Side-chain swaps in a minibinder against a putative Fis-like DNA-binding protein

The target is a putative Fis-like DNA-binding protein from bacteria: MAKSARNKTPVKKHSAPRTGAATVRVKNPPLRDYTEEALQKYFGDLNGHRPGDLYELVLGEIEEPLFKTVLDYTKGNQSVAAEILGINRATLRKKLRHYQLLG

The starting binder is: MNKIIAFYALRLLFALAKHFYKIAKNEPKKNKKFKKKAKKSAREMFEKFEKDYGIKLGDFSKEEFKKMGVDKKFYDKIMEKD

Backbone model:
């Protein structure tokens, strides 16, 4: 049986005239791919232990620097920052308080 | 643009690795094997990141780690040889 494309290296054999496997991998993969791979490994290695607060853990690593940076860009103007972020001012204020970015 | 992606990917990897390490340290049974697995898991995450982005984090200064918001002491602990 020829190794199907599923057998680790689809570049072998085949078959299909499609050249998707021949596309050179960009050396900077998208963040969504790293996030998925990191989480898959994280869960696989936990050996059944249950993590707590994972949503906040992962989301916080993106949100905190995002909100800090936009707030710095607007020189503390929360209304303009909310507009740039595309969220309500009340939502932004709650997030800023949560991350202790209100001072 | 690629710097922004690497920045967030690195922060995510550090957060996950530190969280796993914390879980392993707080294991009630003092499971030596689980602690070793947490260290190995973190090392593998850092090595894959470094390979994929062509970066060697060990060459970065303390200031560069601080700027990225990631813990150099933790990185050094994970990457040190046993």
């Amino acid at each position: 049986m020829a190794k199907s494309a599923r057998n680790k290296t689809p570049v072998k054999k085949h078959s299909a005239p499609r050249t998707g496997a021949a596309t050179v991998r960009v050396k900077n993969p998208p963040l969504r791919d790293y996030t998925e791979e990191a989480l898959q490994k994280y869960f696989g290695d936990l050996n059944g232990h249950r993590p707590g607060d994972l949503y906040e853990l992962v989301l916080g690593e993106i949100e905190e620097p995002l909100f800090k940076t936009v707030l710095d860009y607007t020189k503390g103007n929360q209304s303009v920052a909310a507009e740039i972020l595309g969220i309500n001012r009340a939502t932004l204020r709650k997030k800023l308080r949560h991350y202790q970015l209100l001072g | 643009m690629n710097k922004i992606i690497a920045f967030y990917a690195l922060r995510l990897l550090f957060a996950l690795a530190k969280h796993f390490y914390k879980i392993a340290k707080n294991e009630p049974k003092k499971n030596k094997k689980f602690k070793k697995k947490a260290k190995k898991s973190a090392r593998e995450m850092f090595e894959k990141f470094e390979k994929d982005y062509g970066i060697k984090l060990g060459d970065f200064s303390k200031e560069e780690f601080k700027k990225m918001g990631v813990d150099k002491k933790f990185y050094d602990k994970i990457m040190e040889k046993d």

All structures and binding effects here are predicted from modelled interfaces, not measured.

1. Does the binder variant p.Phe34His retain, exceed or fall short of the starting design's predicted binding? It falls short. Neither version can be placed reliably on the target, so contacts cannot explain the cost of this more polar ring in the binder's second helix. The start remains the working design.

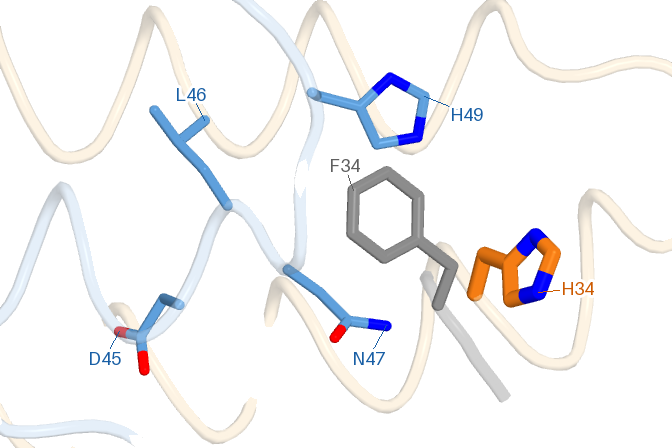
The p.Phe34His swap, with the old side chain gray, the new one orange, and target Asp45, Leu46, Asn47 and His49 blue. In every panel, a dashed line is a polar contact in that particular model; the text goes by what most predictions agree on, which may be fewer bonds.

2. What verdict describes the predicted binding consequence of p.Phe20Leu? Improvement. The binder now takes a credible position, with Leu20 of its first helix against target Tyr42, Asp45 and Leu46. Leucine may fit here more easily than a broad aromatic ring while staying hydrophobic. The swap is kept.

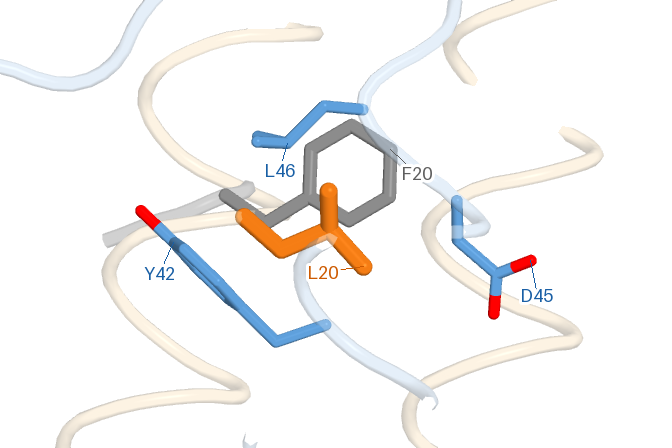
The p.Phe20Leu swap beside target Tyr42, Asp45 and Leu46.

3. True or false: p.Tyr8Gln/p.Ile23Leu/p.Phe34Ala/p.Glu44Arg is predicted to bind less tightly than the working design? True, far less tightly. Beforehand, binder Tyr8 lies against target Leu31, Ile62 and Pro65, binder Ile23 and Phe34 meet target His49, and binder Glu44 forms a salt bridge with target Lys41. The variant's placement is uncertain. Losing two rings and reversing a charge could each hurt.

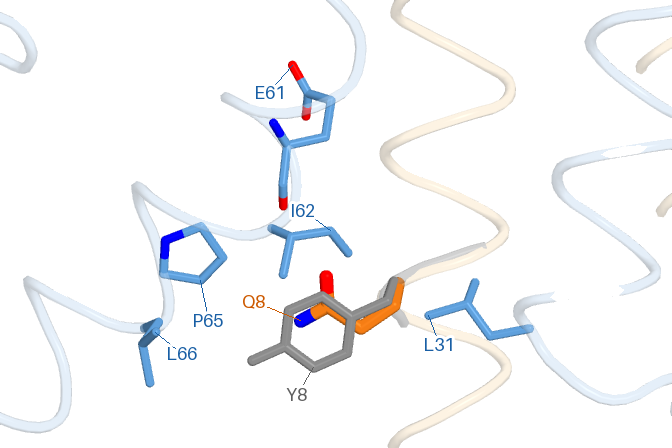
The p.Tyr8Gln swap near target Leu31, Ile62 and Pro65.

4. Could you tell me whether p.Asn31Thr/p.Asp52Arg improves affinity? No, predicted affinity drops. In the working design, loop residue Asn31 has no lasting target contact, while Asp52 makes a backbone hydrogen bond to target Asn28 and lies near the like-charged target Glu37. Arginine might seem a better neighbor for that acid, but the variant has no dependable placement, leaving the decline unexplained.

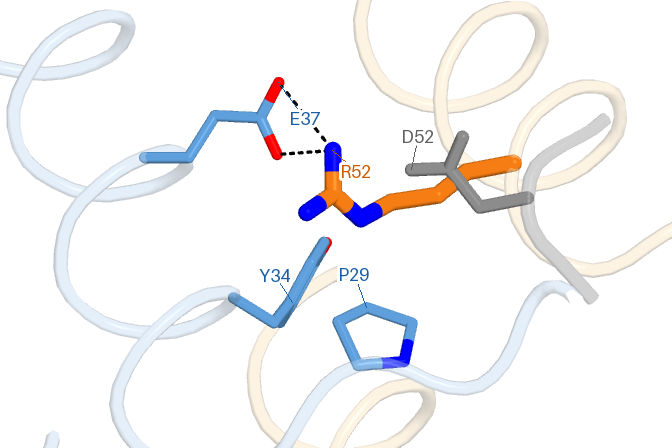
The p.Asp52Arg swap with target Pro29, Tyr34 and Glu37.

5. Does p.Leu13Thr/p.Asn31Glu match, exceed or fall short of the working design's predicted binding? It exceeds it by a wide margin. In the binder's first helix, Leu13 only grazes target Tyr34 and Ala38, whereas Thr13 hydrogen-bonds to that tyrosine. Binder Glu31 just reaches target His49, and binder Lys48 and Asp52 gain packing against target Glu37 and Pro29, respectively. A small polar partner may suit the tyrosine, though the swaps' effects cannot be separated. Both are carried forward.

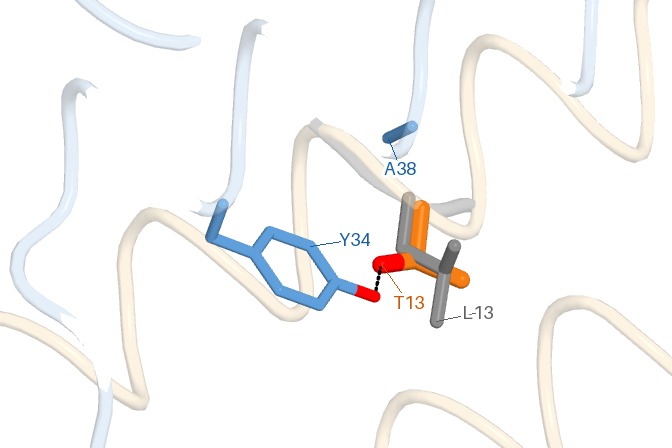
The p.Leu13Thr swap beside target Tyr34 and Ala38.

6. What is the modelled effect of p.Tyr8Ile/p.Glu31Gly/p.Phe34Asn/p.Tyr53Val on binding? Decline, and a steep one. Binder Ile8 keeps target Leu31 and Ile62 but loses Pro65. Binder Gly31 loses the light touch on target His49, and Asn34 gives up target Leu46, Asn47 and His49. Binder Val53 merely brushes target Asn28, where tyrosine also covers Pro29 and Tyr34. Removing three aromatic rings probably strips away too much packing.

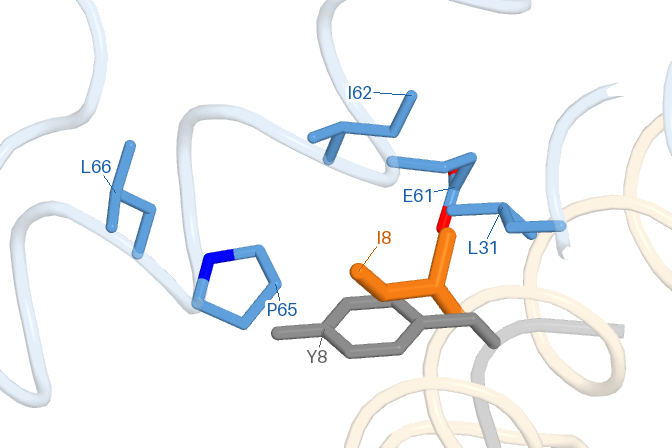
The p.Tyr8Ile swap near target Leu31, Ile62 and Pro65.

7. Is it true that p.Phe7Tyr/p.Tyr8Met/p.Pro28Ala/p.Phe49Tyr binds less tightly than the working design? No, it is predicted to bind more tightly. Binder Met8 keeps target Leu31, Ile62 and Pro65 and adds Leu66, perhaps because a flexible chain follows this hydrophobic patch better. Binder Tyr7 and Tyr49 preserve contacts with target Pro65 and Tyr34, respectively, and binder position 28 stays off the interface. Elsewhere, binder Ile23 gains target Pro51 and binder Asp52 gains a backbone hydrogen bond to target Lys27, while binder Glu27 loses its hydrogen bond to target His49. All four swaps are kept, with the credit undivided.

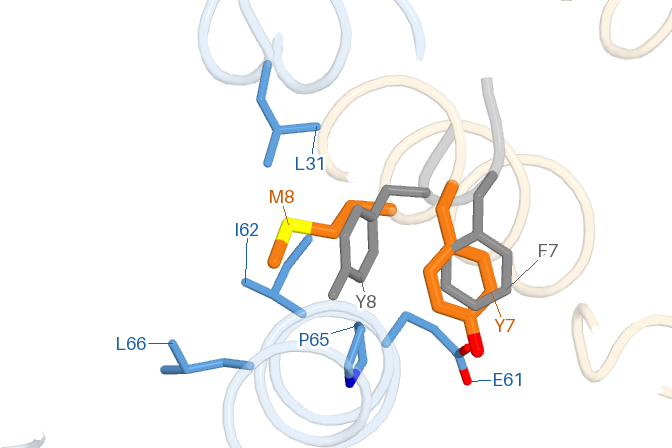
The p.Tyr8Met and p.Phe7Tyr swaps with target Leu31, Ile62, Pro65 and Leu66.

8. Would you say p.Tyr7Val/p.Ala9Met/p.Glu31His/p.Tyr49Ile improves affinity? No, computed affinity drops sharply. In the working design, Tyr7 rests on target Pro65, Ala9 and Tyr49 both meet target Tyr34, and Glu31 now hydrogen-bonds to target Asn47 and His49. The variant cannot be positioned with confidence, so crowding at target Tyr34 and lost loop bonds are only possible causes.

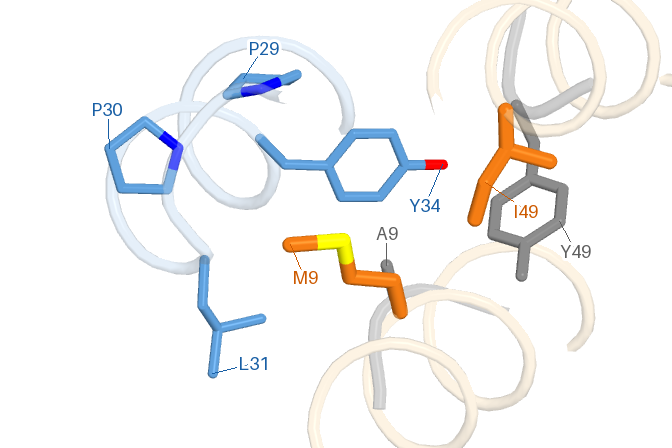
The p.Ala9Met and p.Tyr49Ile swaps near target Pro29, Pro30, Leu31 and Tyr34.

9. Does p.Asn2His/p.Tyr7Phe/p.Ala9Trp/p.Tyr49Phe retain, surpass or fall short of the working design's modelled binding? It falls far short. Binder Trp9 spreads beyond target Tyr34 onto Asn28 through Leu31, but binder Phe7 loses target Pro65, Phe49 only skims target Tyr34, and Ile5 leaves target Leu31. Binder position 2 has no steady partner either way. The bulky tryptophan may gain its contacts by pushing its neighbors off theirs.

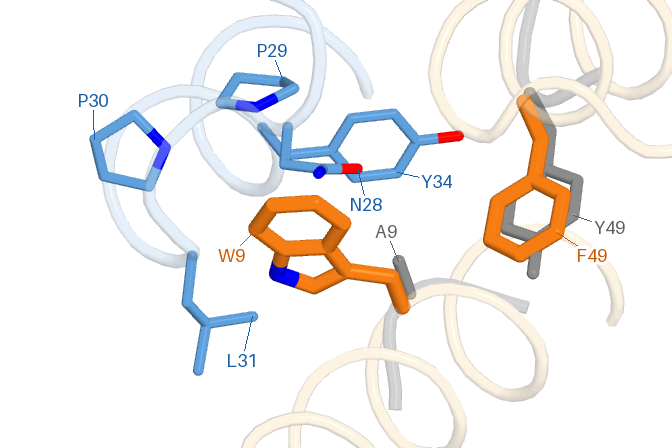
The p.Ala9Trp and p.Tyr49Phe swaps with target Asn28 through Leu31 and Tyr34.

10. Which word sums up the predicted binding effect of p.Lys35Leu/p.Ala42Val? Negligible. Neither position in the binder's second helix engages the target steadily, before or after, so the added hydrophobic surface presumably has nothing to meet. The working design stays as it is.

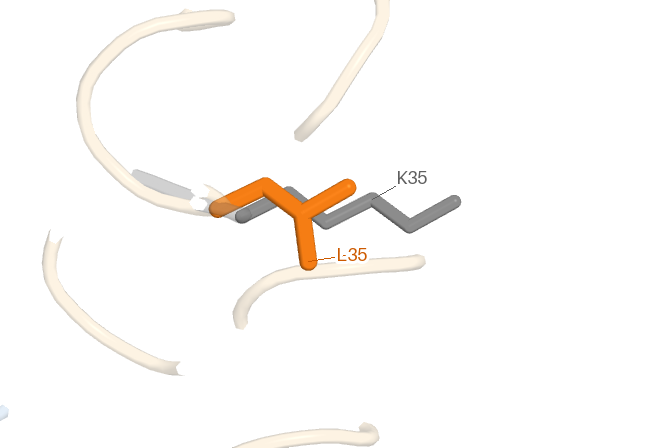
The p.Lys35Leu swap, with no target residue near enough to draw.

11. True or false: p.Ile5Thr binds less tightly than the working design? False; predicted binding is roughly equal. Both side chains, early in the binder's first helix, rest against target Leu31. Threonine branches like isoleucine, which may be enough to preserve the contact. Ile5 stays.

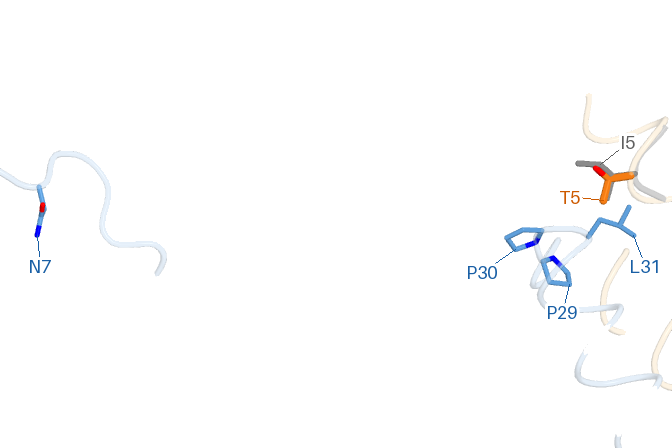
The p.Ile5Thr swap near target Pro29, Pro30 and Leu31.

12. May I ask whether p.Met8Ile/p.Phe34Lys/p.Tyr49Phe/p.Lys51Ala improves affinity? No, expected affinity falls greatly, and the binder's placement becomes uncertain. The swaps alter binder Met8 on the target's Leu31 patch, Phe34 against target Leu46, Asn47 and His49, Tyr49 on target Tyr34, and Lys51, which scarcely reaches target Val26. Disturbed hydrophobic packing is a plausible cause, but no single swap can be blamed.

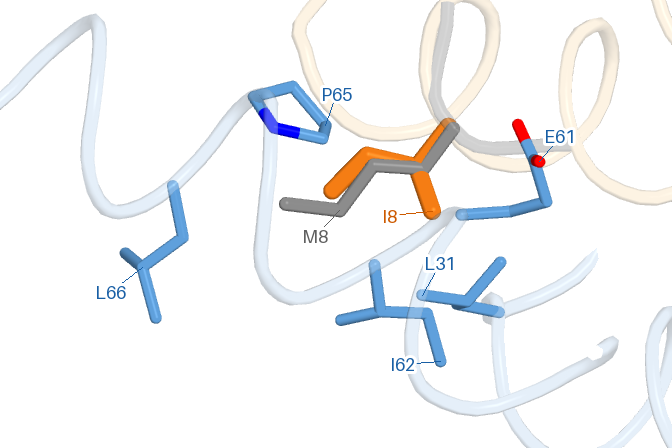
The p.Met8Ile swap with target Leu31, Ile62, Pro65 and Leu66.

13. Does p.Ile5Gln/p.Ala15Asn/p.Glu31Leu/p.Ser41Tyr equal, exceed or trail the working design's predicted binding? It trails far behind. Beforehand, binder Ile5 meets target Leu31, Ala15 sits against target Leu57 and Glu61, and Ser41 hydrogen-bonds to target Asp45. Leucine cannot reproduce binder Glu31's side-chain hydrogen bonding, and tyrosine may be too large for serine's place. Without a trustworthy model of the variant's interface, these explanations remain tentative.

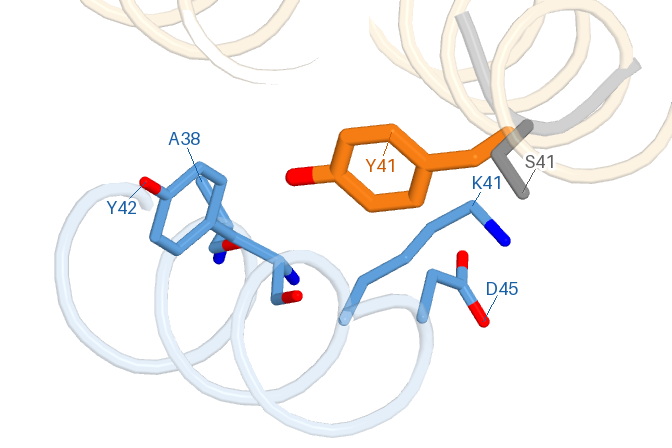
The p.Ser41Tyr swap, laid onto the earlier design's pose, near target Ala38, Lys41, Tyr42 and Asp45.

14. What does p.Ile5Phe/p.Ala15Glu/p.Glu31Arg/p.Met45Ala mean for predicted binding? Decline. The drop is large, and no reliable arrangement emerges. Binder Glu15 would bring an acid beside target Glu61, while Ala45 would shorten a side chain that covers target Lys41 and Tyr42. Either could hurt, as could the bulkier residues facing target Leu31 and His49.

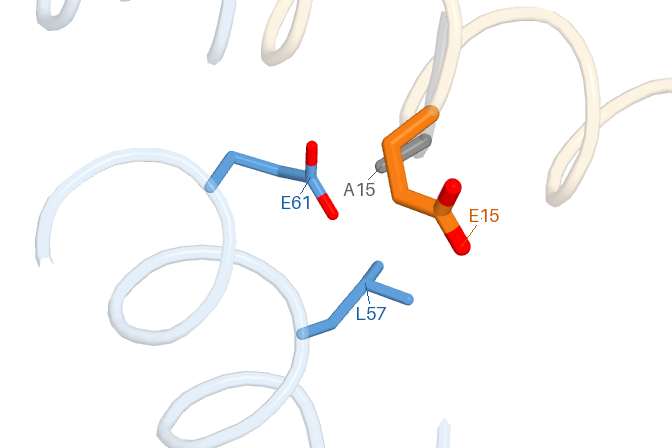
The p.Ala15Glu swap beside target Leu57 and Glu61.

15. Is it true that p.Glu31Gln binds less tightly than the working design? Yes, it is predicted to bind far less tightly. Binder Gln31 keeps the hydrogen bond to target Asn47 but loses the one to His49. Binder Ile23 also leaves target Pro51, and binder Asp52 loses its backbone bond to target Lys27. Since the side chain's size hardly changes, the charged carboxylate appears to matter. Glu31 stays.

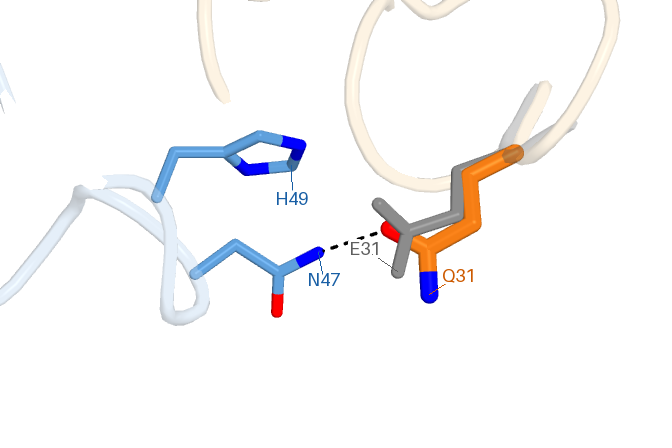
The p.Glu31Gln swap with target Asn47 and His49.

16. Can you tell me whether p.Tyr53Thr improves affinity? No, modelled affinity drops steeply. Tyr53, in the binder's second helix, lies against target Asn28, Pro29 and Tyr34 and hydrogen-bonds to that proline's backbone. Threonine only brushes target Lys27 and Asn28, and binder Asp52 loses its backbone bond to target Lys27. A hydroxyl alone seems insufficient without the ring's reach and surface. Tyr53 stays.

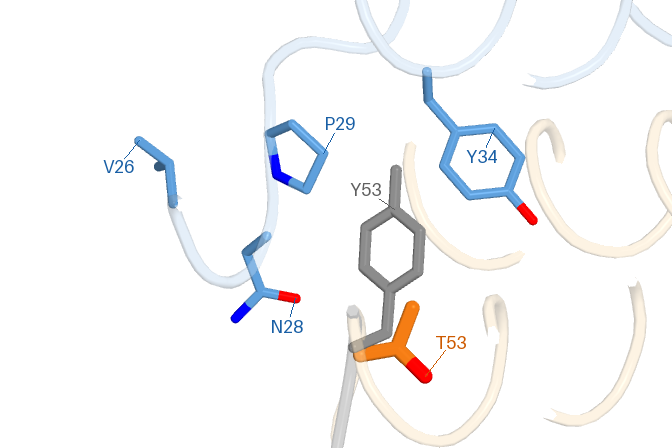
The p.Tyr53Thr swap near target Val26, Asn28, Pro29 and Tyr34.

The best design comes from trial 7 and is predicted to bind far better than the start. It carries p.Phe7Tyr/p.Tyr8Met/p.Leu13Thr/p.Phe20Leu/p.Pro28Ala/p.Asn31Glu/p.Phe49Tyr.

Its sequence is: MNKIIAYMALRLTFALAKHLYKIAKNEAKKEKKFKKKAKKSAREMFEKYEKDYGIKLGDFSKEEFKKMGVDKKFYDKIMEKD

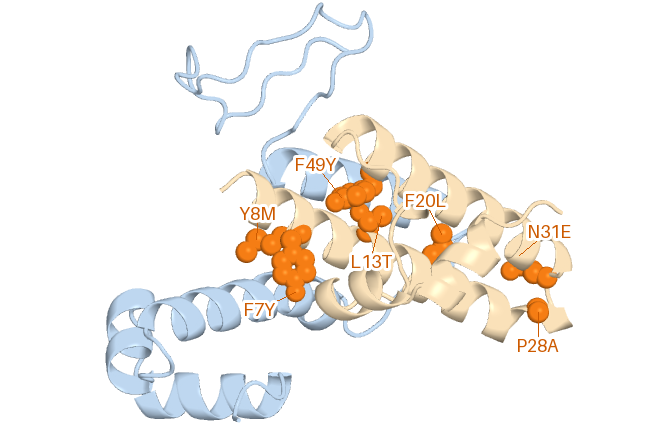
The whole final complex, with the target pale blue, the binder pale orange, and side chains that differ from the start as orange spheres.

What does this target want from a binder? The predictions most clearly favor three residues tested by single swaps: leucine at 20 against target Tyr42 and Leu46, glutamate at 31 bonding to target Asn47 and His49, and tyrosine at 53 over target Pro29 and Tyr34. Grouped swaps suggest flexible, hydrophobic methionine at binder position 8, hydrogen-bonding threonine at 13, and aromatic rings at 7, 34 and 49. The modelled interface also has salt bridges from binder Arg11 to target Glu61 and Glu64, Glu44 to target Lys41, and Lys48 to target Glu37. The predictions disfavor neutralizing binder Glu31 or shortening Tyr53 and, less certainly, adding bulk at binder positions 9 or 41 or an acid at 15.